# Editing a minibinder against adipose-secreted signaling protein

A proline, set in a loop just beyond a pair of histidines, is the landmark of this site on adipose-secreted signaling protein. An 82-residue minibinder meets the site with two helices. The structures and binding effects described here all come from computation, and none is an experimental result.

Target sequence: MVTQEKDGNFLVKVGFLKILHKYEITFLLPPVQSLGKDICAVPVPNLNLRVISITPVSEGYSVKCEYTAHKEGVLKEEMVLASETSDSTCVKVVVQARVMDRHHGTPMLLEGVRCIGAELEYDSEQSDWHGFD

Starting binder: QSRRELRAELRAMRRRYRASYRIDFQNQRAFHRRQFRRKMRREGLTDEAEFDRRFAAAFEALRQANEREVMAAVDEFLADMQ

Predicted structure:
Amino acid sequence: MVTQEKDGNFLVKVGFLKILHKYEITFLLPPVQSLGKDICAVPVPNLNLRVISITPVSEGYSVKCEYTAHKEGVLKEEMVLASETSDSTCVKVVVQARVMDRHHGTPMLLEGVRCIGAELEYDSEQSDWHGFD
Amino acid sequence: QSRRELRAELRAMRRRYRASYRIDFQNQRAFHRRQFRRKMRREGLTDEAEFDRRFAAAFEALRQANEREVMAAVDEFLADMQ
Repeated sequence: MVTQEKDGNFLVKVGFLKILHKYEITFLLPPVQSLGKDICAVPVPNLNLRVISITPVSEGYSVKCEYTAHKEGVLKEEMVLASETSDSTCVKVVVQARVMDRHHGTPMLLEGVRCIGAELEYDSEQSDWHGFD
Repeated sequence: QSRRELRAELRAMRRRYRASYRIDFQNQRAFHRRQFRRKMRREGLTDEAEFDRRFAAAFEALRQANEREVMAAVDEFLADMQ
């Protein structure tokens, strides 16, 4: 779900993800007149959100990114988009997820969200599980 | 699209979320059973029939509690889509 704020920045809510999993996420942004057709991601050091591609389409921009669910709870990671021809205008995109603990149970993924891997350390390892008193 | 159609879609999505959650939680049964066994061993329980009774009750209670939390978060997420 994509929402545009009054300052022109975007919030993209991608639903429920599992902790320590990686996802490929594709979402559609409406056109931003000040950015034009050709936009790119500004390089920002963020190991947990990597922009794979941005493709102009008739409905705006199709953005594909790799998202790492590295922290439980509400997780926000951001990218900055700019015109390829001018860096004077940019737009922030916050990608927000609700990250579920490993064994709590996780609802289905939204359309456009695909699990591409997990760093599951299985195990026989004990946990600090507290569901049974 | 009308507001009535949006609300109907959100209700259907809510039902799908709950159903998918329940399936995923059931897939965690073996993990929770192992953790419960560790707890019961620490408490000295050795009777397998009593273990099974206690685990069944505890697993269902955990499902209900976790489902309430998850569905509250689902409701919050779906409310933002209106």

Each mutant is built on and compared with the reference, the best design so far. Edits always refer to the binder.

## V74W

Val74, on the binder's second helix, rests against target Phe16. Tryptophan here is predicted to impair binding severely. The mutant has no reliable pose, possibly because the indole is too bulky for the space valine fills.

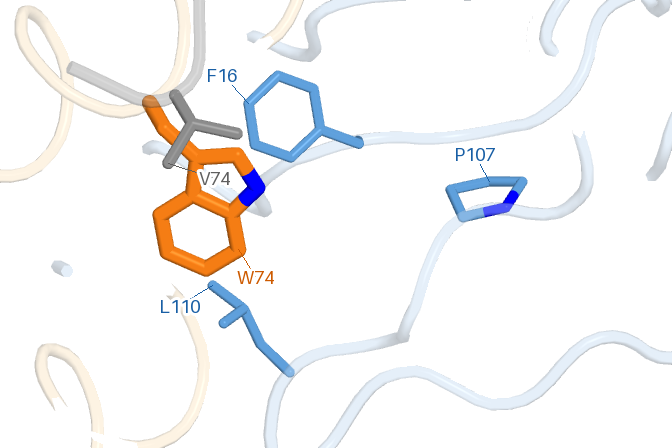
V74W near target Phe16, Pro107 and Leu110, with the old side chain in gray, the new one in orange and target residues in blue. The close-ups each come from a single predicted structure, whose polar contacts are dashed; the text goes by what most predictions agree on, which may be fewer bonds.

## F31Y and F77M

Binder Phe31 touches target His103, while binder Phe77 covers target Lys13, Gly15, Phe16 and Leu110. The pair is predicted to be strongly deleterious. Tyr31 adds a hydrogen bond to the target's Trp129 backbone, and Met77 trades Lys13 and Gly15 for Met108. Binder Ser20 also loses its hydrogen bond to the target's Met108 backbone, which may contribute, but neither edit can be singled out.

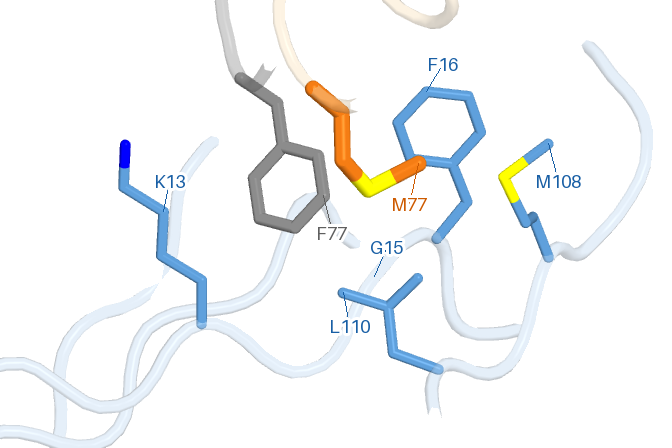
F77M with target Lys13, Gly15, Phe16, Met108 and Leu110.

## Y17F

Tyr17, on the binder's first helix, sits against target Phe16, Pro107 and Met108. Removing its hydroxyl is predicted to improve binding, and this mutant becomes the reference. Phe17 keeps those neighbors and also reaches target Leu110. The patch is nonpolar, so it probably suits a side chain with no polar group to bury.

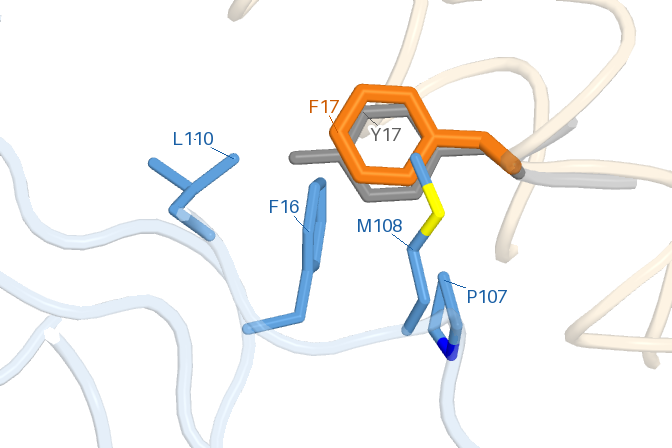
Y17F among target Phe16, Pro107, Met108 and Leu110.

## F31W

Binder Phe31 leans on target His103. The larger ring is predicted to be neutral and is not kept. Trp31 hydrogen-bonds to His103 and touches target Trp129, but binder Glu69 loses its hydrogen bond to target His104. The gains and the loss may cancel.

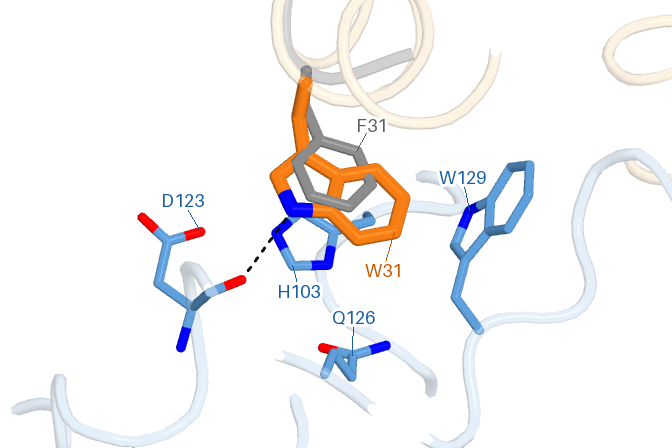
F31W beside target His103 and Trp129.

## V74L

Leucine, one carbon larger, replaces binder Val74 against target Phe16. This edit is predicted to impair binding sharply. As with tryptophan, the model cannot place the binder with confidence, which suggests that the position has very little spare room.

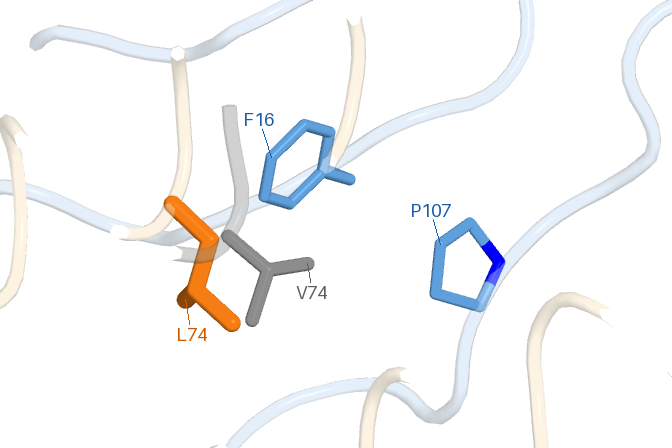
V74L near target Phe16 and Pro107.

## V70I

Binder Val70, a helical turn from Val74, contacts target Pro107. The extra methyl group is predicted to be deleterious, so valine stays. Ile70 still meets Pro107 and extends to target Met100 and His104. These added contacts do not explain the result, though crowding is possible.

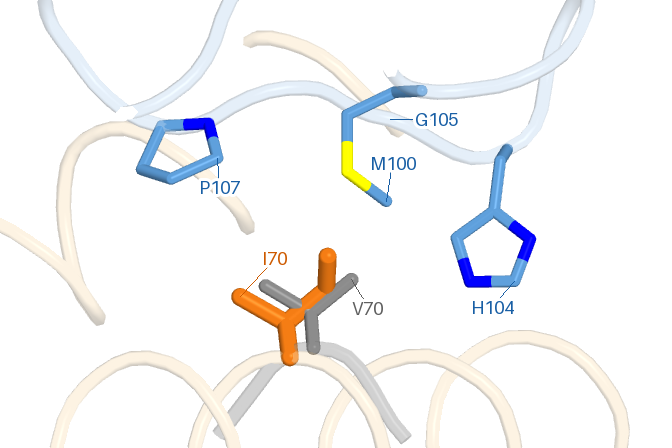
V70I with target Met100, His104 and Pro107.

## Y21W and Q28E

On the binder's first helix, Tyr21 lies over target Gly105 and Pro107, and Gln28 touches and hydrogen-bonds to target His103. Together the edits are predicted to be beneficial, and both join Y17F in the reference. Trp21 spans Gly105, Thr106 and Pro107 and hydrogen-bonds to the target's His104 backbone. Glu28 leaves His103 for a salt bridge with target Arg102. Either the broader ring or the charge pairing could account for the gain.

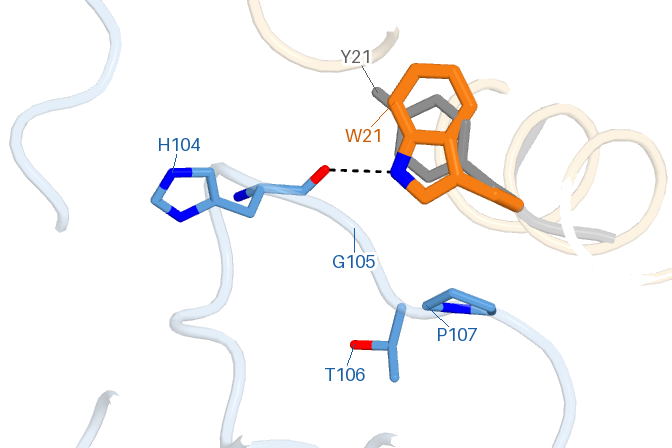
Y21W along target His104, Gly105, Thr106 and Pro107.

## R16W and A58W

Binder Arg16 touches target Met108, and binder Ala58 touches Phe132 in the target's tail. The double edit is predicted to impair binding and is dropped. Trp16 stays on Met108, while Trp58 spreads over target Trp129, Gly131 and Phe132. Binder His32, Gln35 and Phe36 all lose Phe132, so the new bulk may displace the tail, although R16W could share responsibility.

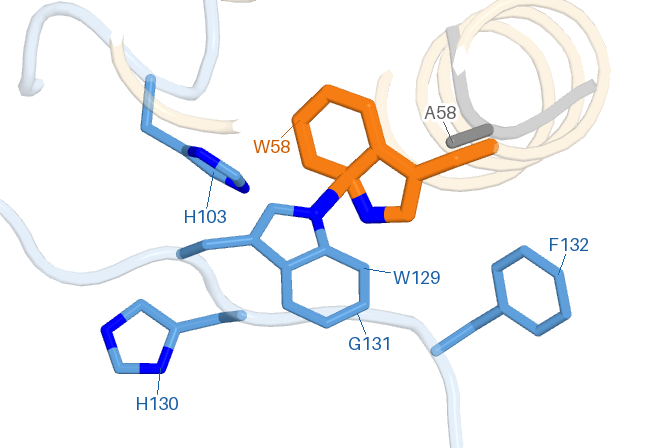
A58W with target Trp129, Gly131 and Phe132.

## R16L and E28G

These edits replace binder Arg16, against target Met108, and binder Glu28, paired with target Arg102. The combination is predicted to be deleterious and is set aside. Leu16 still reaches Met108, but Gly28 makes no lasting contact. The missing salt bridge and glycine's tendency to loosen helices are plausible causes, but an effect of R16L cannot be excluded.

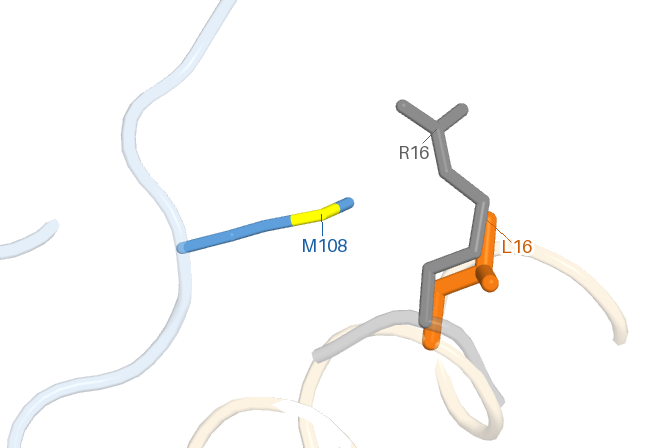
R16L beside target Met108.

## E69A

Glu69, on the binder's second helix, lies against target His104 and hydrogen-bonds to it. Trimming it to alanine is predicted to leave binding about the same, and the reference stands. Ala69 has no stable target partner, while binder Lys39 gains a salt bridge with target Asp133. The original hydrogen bond seems dispensable or easily offset.

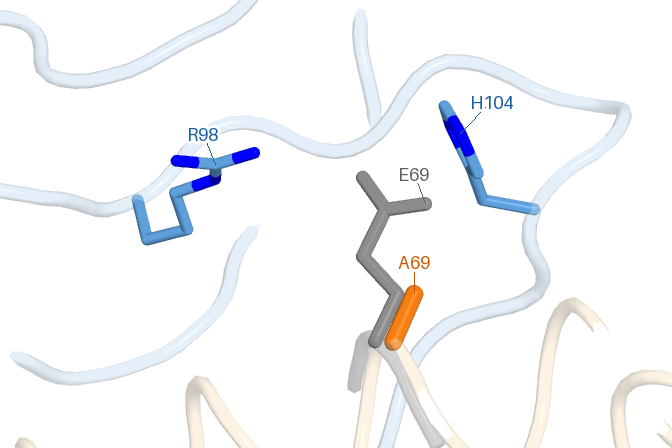
E69A near target Arg98 and His104.

## S20A

Binder Ser20 touches target Met108 and hydrogen-bonds to its backbone. Losing the hydroxyl is predicted to impair binding, so serine is retained. Ala20 keeps the touch but not the hydrogen bond. A backbone group covered by the binder generally needs a polar partner, and serine probably supplies it.

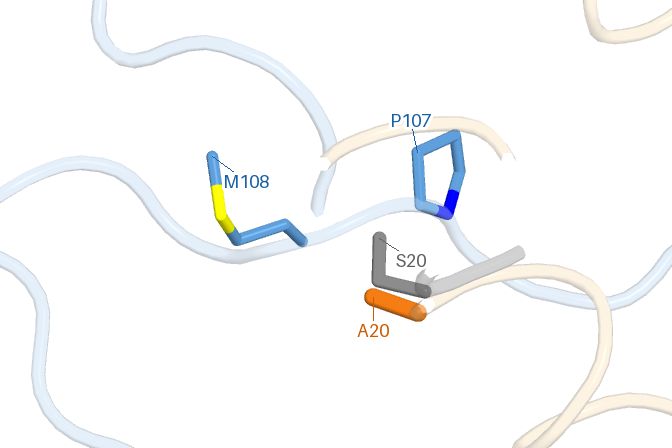
S20A next to target Pro107 and Met108.

## F17M and D24E

Binder Phe17 contacts target Phe16, Pro107, Met108 and Leu110. Binder Asp24 forms a salt bridge with target Lys18 and lies against target Thr106, hydrogen-bonding to its backbone. Changing both is predicted to be neutral, and neither edit is adopted. Met17 gives up only Leu110, and Glu24 repeats the aspartate's interactions. Preserving each position's chemistry likely explains the tolerance.

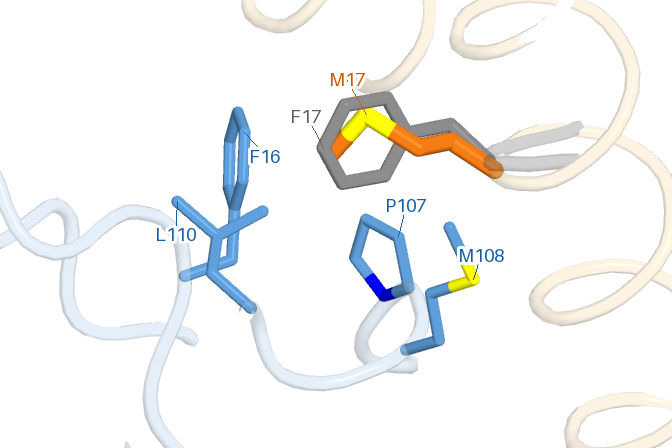
F17M among target Phe16, Pro107, Met108 and Leu110.

## R38A

In the reference, binder Arg38 hydrogen-bonds to the backbone of target Ser127. Alanine is predicted to make little difference and is not carried forward. Ala38 has no persistent contact, suggesting that this bond to the tail contributes little.

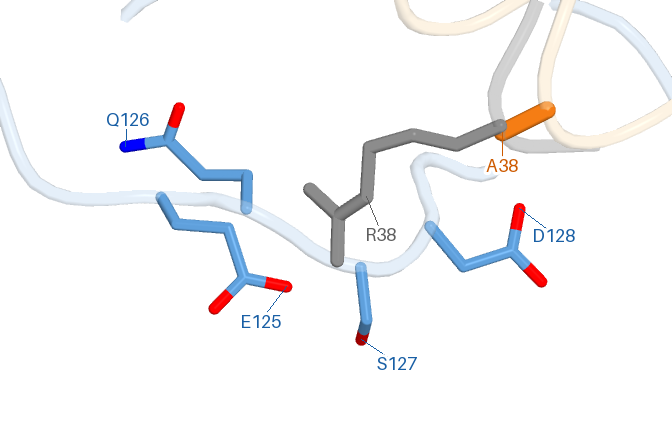
R38A near target Glu125, Gln126, Ser127 and Asp128.

## R16K

Binder Arg16 rests on target Met108. The swap to lysine is predicted to be neutral, leaving the reference unchanged. Lys16 makes the same contact, presumably because it too offers a long aliphatic stem.

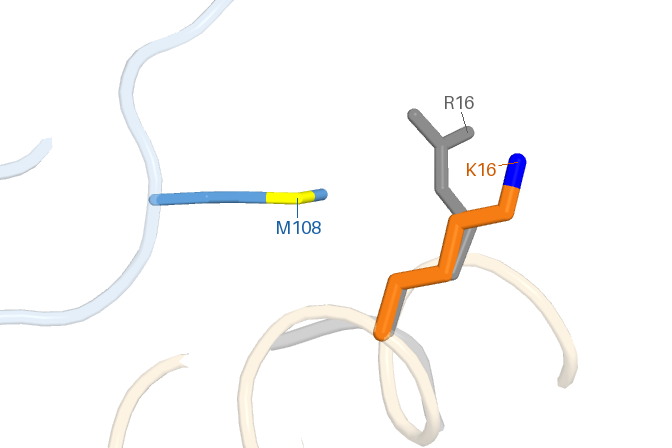
R16K beside target Met108.

## W21F and N66L

Binder Trp21 covers target Gly105 through Pro107 and hydrogen-bonds to the His104 backbone. Binder Asn66 touches target His104 and hydrogen-bonds to the His103 backbone. This mutant is predicted to impair binding and is discarded. Phe21 and Leu66 keep the packing, but neither side chain can form a hydrogen bond, and binder Glu28 loses its salt bridge with target Arg102. These polar losses are a likely cause, though the edits' shares are unknown.

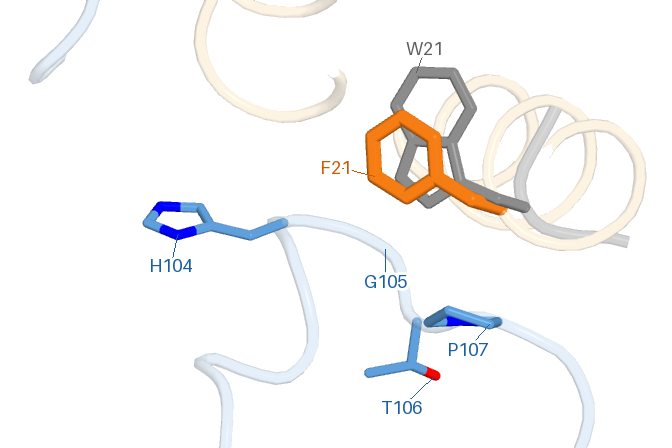
W21F along target His104, Gly105, Thr106 and Pro107.

## F36Y

Binder Phe36 sits against target Phe132. Adding a hydroxyl is predicted to have no clear effect, so phenylalanine remains. Tyr36 preserves the aromatic contact, and its hydroxyl apparently finds no target partner.

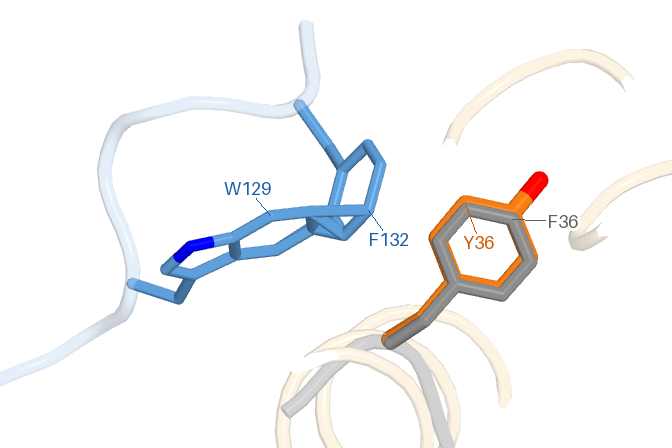
F36Y near target Trp129 and Phe132.

## F77V

Binder Phe77 lies across target Lys13, Gly15, Phe16 and Leu110. The much smaller valine is predicted to be neutral and is not taken up. Val77 touches only Phe16, so the ring's wider coverage seems unnecessary here. Losing that ring is therefore an unlikely sole explanation for the earlier F31Y and F77M result.

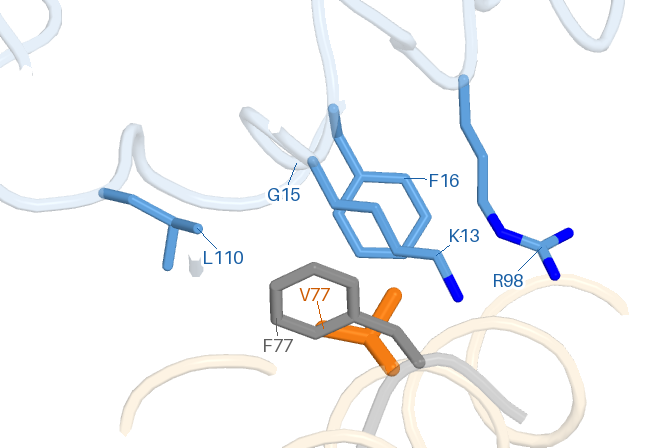
F77V with target Lys13, Gly15, Phe16 and Leu110.

## F17L

Binder Phe17 occupies the patch formed by target Phe16, Pro107, Met108 and Leu110. Leucine is predicted to leave binding essentially unchanged, and the reference holds. Leu17 touches only Pro107 and Met108. Together with the methionine mutant, this suggests that nonpolar character matters more here than an aromatic ring.

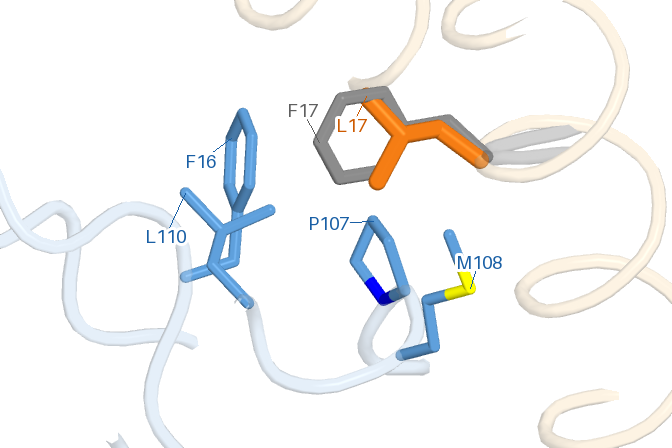
F17L among target Phe16, Pro107, Met108 and Leu110.

## The best design

The best design carries Y17F, Y21W and Q28E. It is predicted to improve binding greatly over the start, and its interface is modelled with confidence.

Final binder: QSRRELRAELRAMRRRFRASWRIDFQNERAFHRRQFRRKMRREGLTDEAEFDRRFAAAFEALRQANEREVMAAVDEFLADMQ

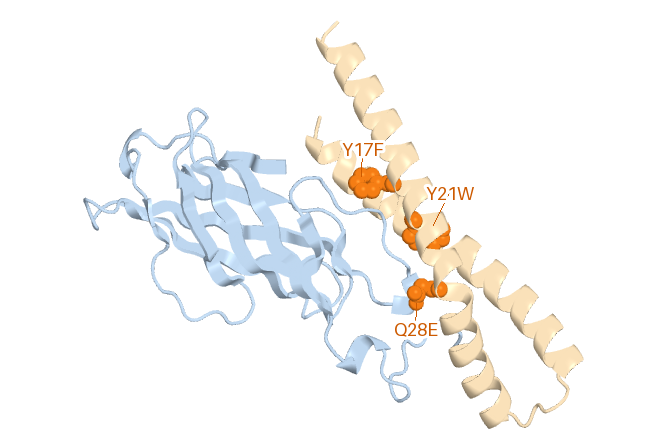
The whole final complex, with the target in pale blue, the binder in pale orange and the side chains that differ from the start as orange spheres.

## What this target wants

The predictions favor a binder that covers the nonpolar surface around target Phe16, Pro107 and Met108 while hydrogen-bonding to the neighboring backbone. On the first helix, that means a nonpolar residue at 17, serine at 20 and an acid at 24 facing target Lys18. Tryptophan at 21 and glutamate at 28, the latter facing target Arg102, are favored as a pair. On the second helix, the predictions favor valine at 70 and especially at 74, and support keeping Asn66, though it is never changed alone.

Binder positions 38 and 69 tolerate alanine, and taken singly, 16 accepts lysine, 31 tryptophan, 36 tyrosine and 77 valine. The predictions argue against enlarging either second-helix valine, removing the Ser20 hydroxyl or combining F31Y with F77M. Bulk at 58 and glycine at 28 are also suspect, although each appears only alongside another edit.